# Mutating a nanobody against phosphoribosyl-AMP cyclohydrolase

The target is phosphoribosyl-AMP cyclohydrolase: MAEQPLEIDFDKAGGVVPVVTQDYRSGRVLMVAYMNREAFAETVKTGRACYFSRSRNRLWRKGEESGNFQTIREIRLDCDADTILLRVDQHGDGAACHEGYESCFFRLLDGGRWVTSEPRKVDPAKYGSSYGHSSKGGAS

The starting nanobody, numbered sequentially along its chain, is: EVQLVESGGGVVQPGGSLRLSCVASRIIFSLSFMAWYRQTPGNQRDWLATILPDGATFYADSVKGRFTVSRDNAKNTVYLQMNSLRPEDTALYYCRDGAHNYWGQGTLVTVSS

All structures and outcomes described here are computed predictions, and none has been measured.

## 1. Aspartate at position 101

The first mutant has aspartate in place of Asn101, in the nanobody's CDR3 loop. The starting design has no reliably modelled position on the target, so the asparagine's contacts are unknown.

The mutant is a better predicted binder and becomes the template, the design on which further mutations are made. Asp101 forms a salt bridge with target Arg48, and this pairing of opposite charges probably helps anchor the loop.

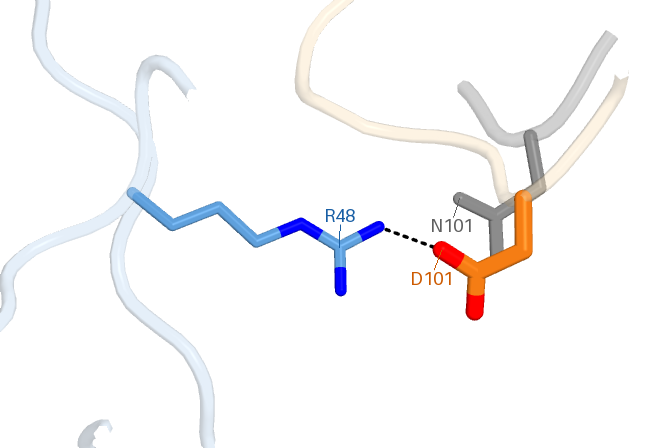
Aspartate (orange) in place of Asn101 (gray), with target Arg48 (blue). These views use one predicted model apiece and draw its polar contacts as dashes; only those that persist from model to model count as bonds in the text.

## 2. Asparagine at position 98

Asparagine goes in place of Gly98, a CDR3 residue that makes a backbone hydrogen bond to target Arg48.

Computed binding is about the same, and the template keeps glycine. Asn98 retains that bond, rests on target Gly47 and hydrogen-bonds to the backbone of Gly47 and Ile72. However, the nanobody shifts, and its Tyr37 and Thr50 lose their hydrogen bonds to the target backbone. The gains and losses may cancel.

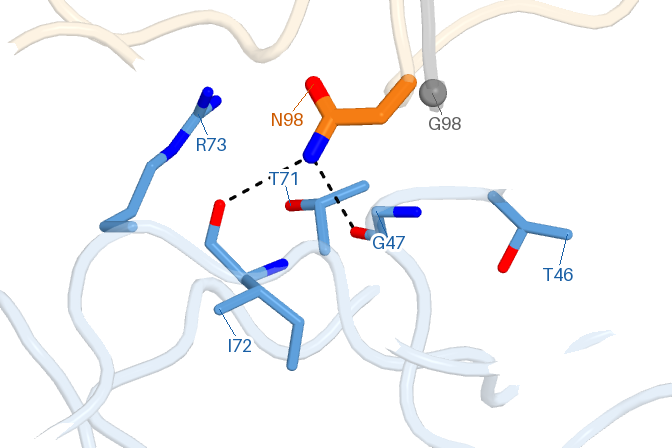
Asparagine in place of Gly98, with target Gly47, Ile72 and their neighbours.

## 3. Positions 58, 99 and 101

This mutant combines leucine in place of Phe58, isoleucine in place of Ala99 and serine in place of Asp101. Phe58, in CDR2, lies against target Val44; Ala99 grazes target Arg48, Phe69, Thr71 and His91; Asp101 supplies the salt bridge.

It ranks far lower, with no dependable binding position. Losing the salt bridge may contribute, but the three effects cannot be separated here.

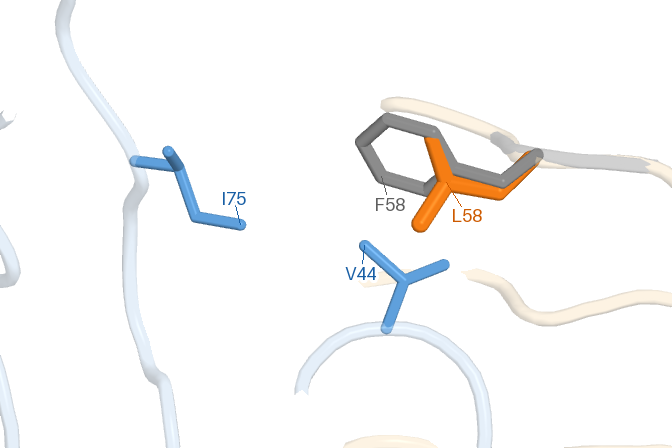
Leucine in place of Phe58, overlaid on the template's pose, with target Val44 and Ile75.

## 4. Leucine at position 58

Leucine in place of Phe58 now appears alone, changing the side chain that meets target Val44.

Computed binding falls steeply, and again no convincing complex emerges. Leucine is also hydrophobic, so the contact seems to need the reach or flat face of the ring.

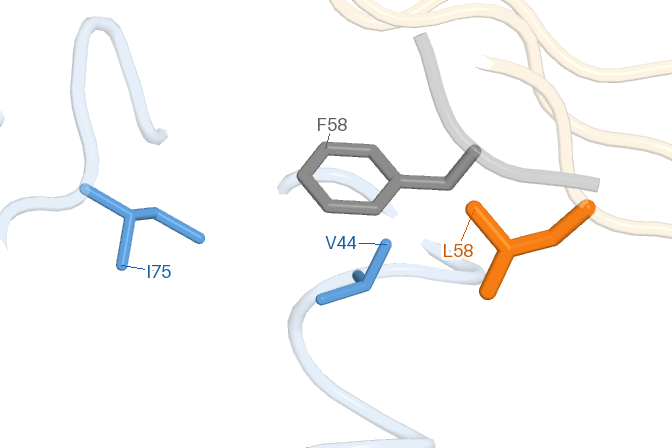
Leucine in place of Phe58, with target Val44 and Ile75.

## 5. Arginine at position 31

In CDR1, arginine goes in place of Leu31, which leans on target Arg73.

The mutant ranks higher, and Arg31 joins the template. It still lies against Arg73, despite the positive charges of that residue and nearby target Arg25. Elsewhere, nanobody Phe33 gains contact with target Lys45, and nanobody Arg96 is no longer close to the like charge of target Arg48. The local contacts do not explain the gain, though these indirect changes might.

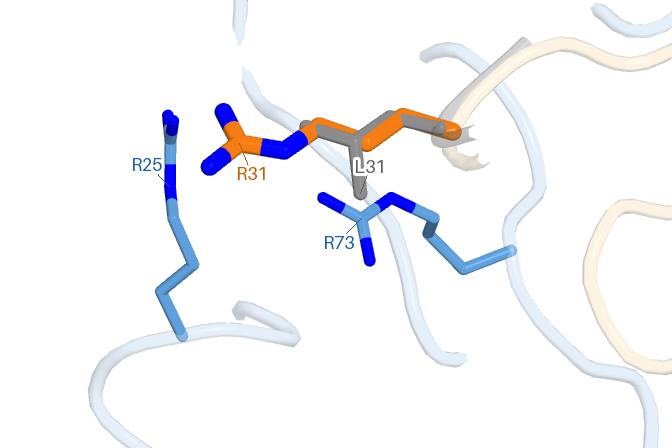
Arginine in place of Leu31, with target Arg25 and Arg73.

## 6. Phenylalanine at position 52

The next mutation is phenylalanine in place of Leu52, a CDR2 residue nestled against target Ile72 and Ile75.

The change is expected to hurt, so leucine stays. The ring meets the same isoleucines and nanobody Asp54 comes against target Glu74, while nanobody Phe33 loses contact with target Val44. That loss, or the meeting of two acidic side chains, could account for the decline.

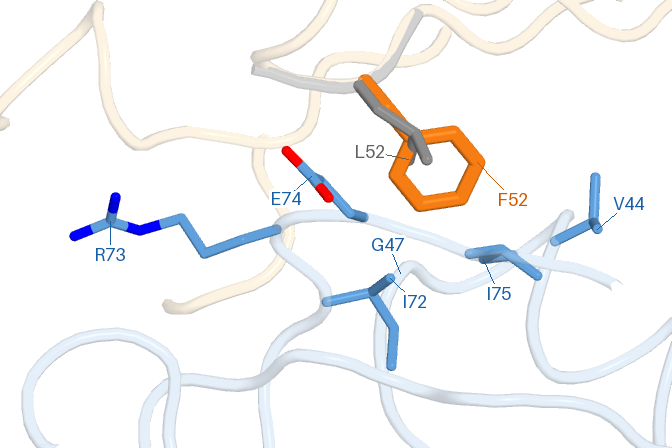
Phenylalanine in place of Leu52, with target residues including Val44, Ile72, Glu74 and Ile75.

## 7. Isoleucine at position 50

Here isoleucine stands in place of Thr50, a CDR2 residue that hydrogen-bonds to the backbone of target Val44.

The result is a far poorer predicted binder that cannot be placed with confidence. Isoleucine branches as threonine does but is larger and has no hydroxyl, which suggests that the hydrogen bond, the compact size or both matter.

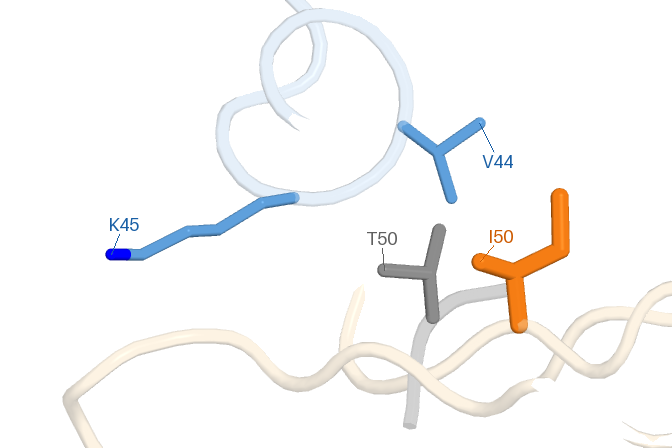
Isoleucine in place of Thr50, with target Val44 and Lys45.

## 8. Positions 52, 58 and 98

Three mutations come together: alanine in place of Leu52, leucine in place of Phe58 and arginine in place of Gly98. On the target, Leu52 touches Ile72 and Ile75, Phe58 touches Val44, and Gly98 bonds to Arg48.

Computed binding goes down sharply, leaving the binding position uncertain. Leu58 was very damaging alone in mutant 4 and may be explanation enough.

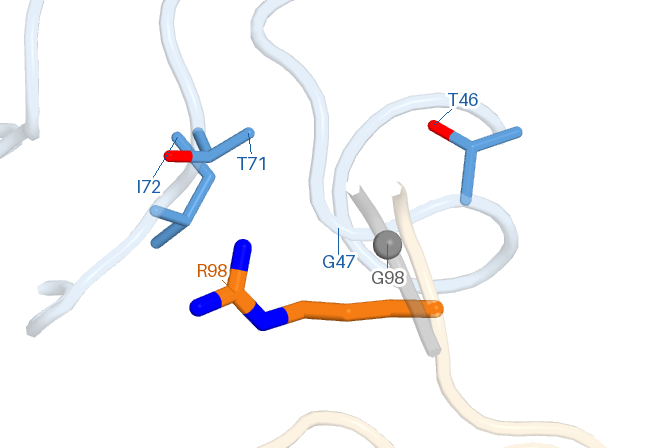
Arginine in place of Gly98, with target Thr46, Gly47, Thr71 and Ile72.

## 9. Tyrosine at position 31

Tyrosine goes in place of Arg31, which lies along target Arg73 and near Arg25.

This mutant ranks lower. Tyr31 keeps the contact with Arg73 and removes the apparent repulsion, so the contacts leave the preference for arginine unexplained.

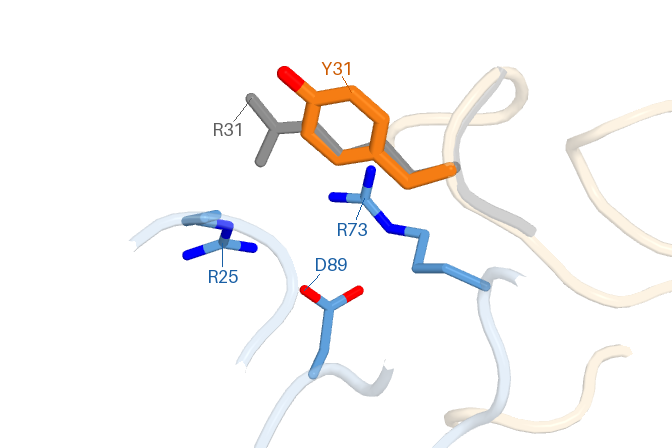
Tyrosine in place of Arg31, with target Arg25, Arg73 and Asp89.

## 10. Positions 53, 100 and 101

The mutations are tyrosine in place of Pro53, phenylalanine in place of His100 and glutamine in place of Asp101. Pro53, in CDR2, sits against target Arg73. In CDR3, His100 brushes target Arg48 and Asp101 pairs with it.

Together they are expected to hurt badly, and no reliable complex is modelled. Neutral glutamine cannot form the salt bridge, although either new ring could also be responsible.

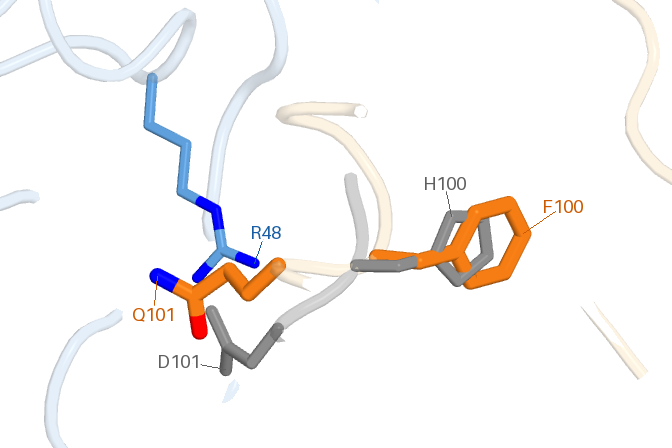
Glutamine in place of Asp101 and phenylalanine in place of His100, overlaid on the template's pose, with target Arg48.

## 11. Asparagine at position 53

Asparagine in place of Pro53 is the only mutation, again at the contact with target Arg73.

The mutant ranks far below the template and has no well-defined position on the target. Proline restricts the backbone, so it may hold CDR2 in shape as well as offering a surface to Arg73.

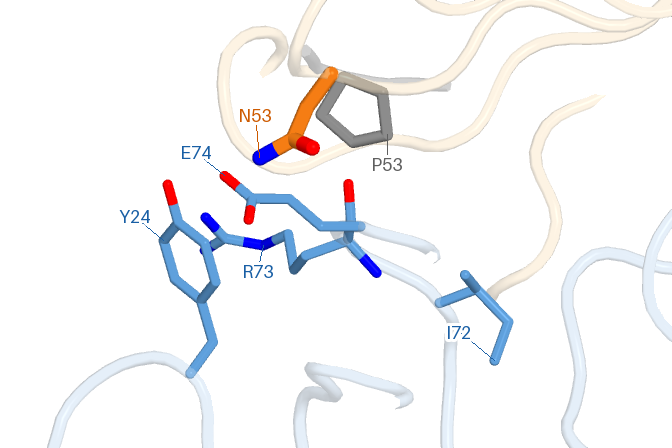
Asparagine in place of Pro53, with target Tyr24, Ile72, Arg73 and Glu74.

## 12. Positions 31, 98 and 99

This mutant carries isoleucine in place of Arg31 and leucine in place of both Gly98 and Ala99. In the current template, Arg31 touches target Arg73, while Gly98 and Ala99 make backbone hydrogen bonds to target Arg48.

It is a much poorer predicted binder, without a trustworthy pose. Added bulk might keep the CDR3 backbone away from Arg48, but no single mutation can be blamed.

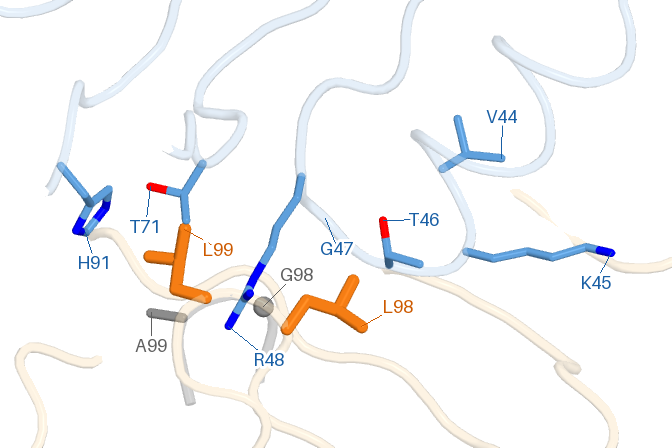
Leucines in place of Gly98 and Ala99, overlaid on the template's pose, with target residues including Gly47, Arg48 and His91.

## 13. Arginine at position 99

Arginine goes in place of Ala99, which has a backbone hydrogen bond to target Arg48.

Computed binding drops a long way. Arg99 reaches target His91 but lacks the backbone bond. A long, positive side chain is probably ill suited to the neighbourhood of Arg48.

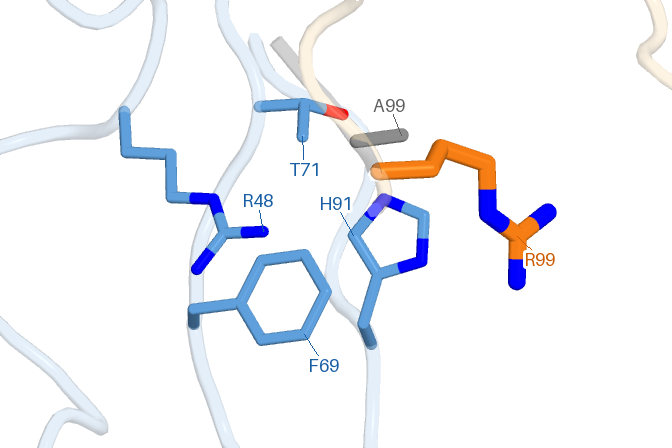
Arginine in place of Ala99, with target Arg48, Phe69, Thr71 and His91.

## 14. Positions 52, 54 and 99

Phenylalanine in place of Leu52 is combined with asparagine in place of Asp54 and glutamate in place of Ala99. Leu52 touches target Ile72 and Ile75, Asp54 sits near the like charge of target Glu74, and Ala99 bonds to target Arg48.

Computed binding goes up, and all three mutations enter the template. Phe52 meets the same isoleucines, and neutral Asn54 only skims target Arg73 and Glu74. Glu99 keeps the backbone bond while pressing against target Phe69 and His91. Nanobody Phe33 again loses target Val44.

Since Phe52 alone ranked lower, the gain probably involves eased repulsion at position 54, new packing at position 99, or both.

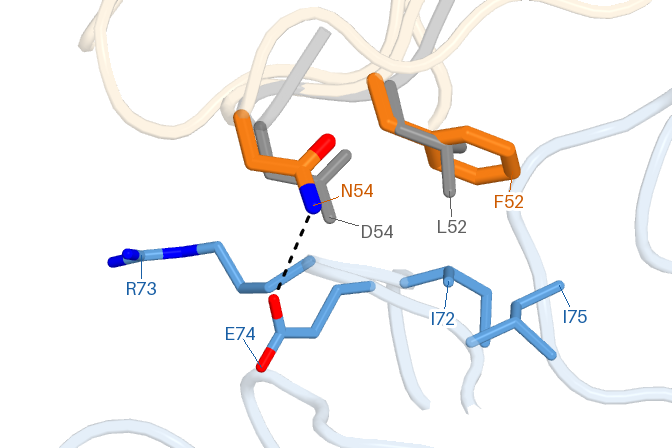
Phenylalanine in place of Leu52 and asparagine in place of Asp54, with target Ile72 through Ile75.

## 15. Serine at position 98

Serine in place of Gly98 adds a small side chain at a backbone contact with target Arg48.

The mutant ranks far lower. Ser98 keeps its bond and touches target Gly47, but nanobody Glu99 loses its bond to Arg48 and its packing against Phe69. The backbone of target Lys45 now bonds to nanobody Thr50 instead of Tyr37. Even a small side chain here appears to displace other contacts, and serine lacks the new hydrogen bonds that may have compensated with asparagine.

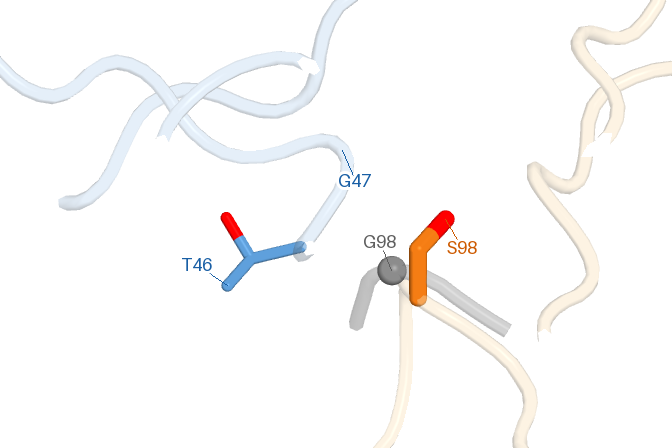
Serine in place of Gly98, with target Thr46 and Gly47.

## 16. Tryptophan at position 98

Tryptophan goes in place of Gly98, at the same backbone contact with target Arg48.

This mutation is expected to hurt severely, and the nanobody's placement becomes uncertain. There is probably too little room for so large a side chain.

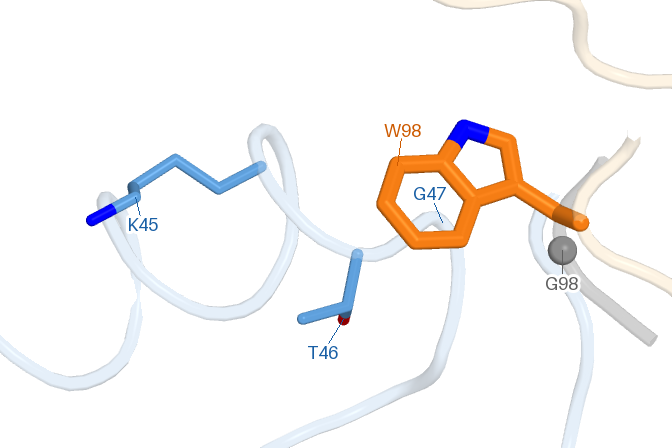
Tryptophan in place of Gly98, with target Lys45, Thr46 and Gly47.

## 17. Asparagine at position 99

Asparagine stands in place of Glu99, which has a backbone bond to target Arg48 and rests on Phe69 and His91.

The mutant is a poorer predicted binder. Asn99 makes only glancing contact with those residues and target Thr71, although nanobody Phe33 and Phe52 gain contact with target Val44. Glutamate's length, its negative charge or both seem to be useful.

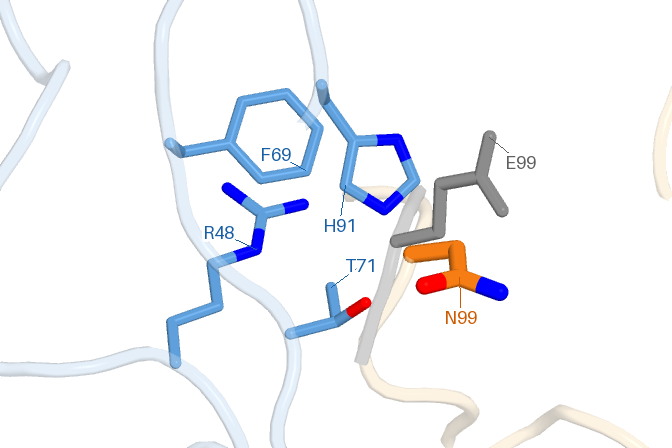
Asparagine in place of Glu99, with target Arg48, Phe69, Thr71 and His91.

## What the target wants from a binder

The best design is mutant 14, which carries Arg31, Phe52, Asn54, Glu99 and Asp101. It is a far better predicted binder than the starting nanobody, and its interface is modelled with moderate confidence.

Its sequence is: EVQLVESGGGVVQPGGSLRLSCVASRIIFSRSFMAWYRQTPGNQRDWLATIFPNGATFYADSVKGRFTVSRDNAKNTVYLQMNSLRPEDTALYYCRDGEHDYWGQGTLVTVSS

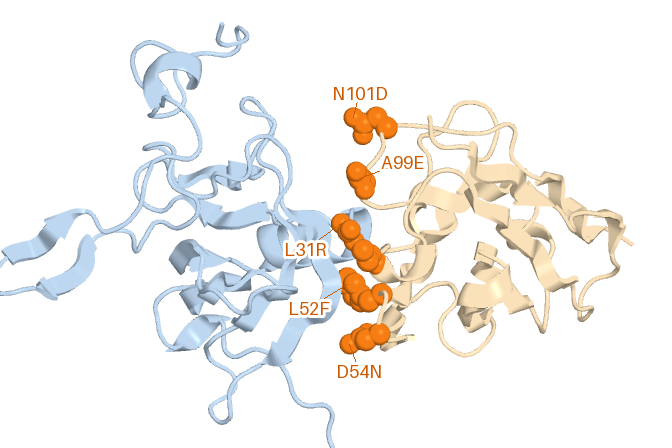
The final complex, with the target pale blue, the nanobody pale orange and the mutated side chains as orange spheres.

The predictions favor an acidic CDR3 facing target Arg48: aspartate at 101 for the salt bridge, and glutamate at 99 for a backbone bond and packing against target Phe69 and His91. Glycine suits position 98, where only asparagine among the replacements tried holds level.

Along target Val44 to Gly47, they favor a small hydrogen-bonding threonine at 50 and an aromatic ring at 58. Nanobody Phe33 and the framework residues Tyr37 and Trp47 also contact this stretch, but are untested by mutation. Along target Ile72 to Ile75, they favor arginine at 31, proline at 53 and a hydrophobic residue at 52, with phenylalanine favored only alongside Asn54 and Glu99.

The predictions argue most strongly against isoleucine at 50, asparagine at 53, leucine at 58, serine or tryptophan at 98, and arginine at 99.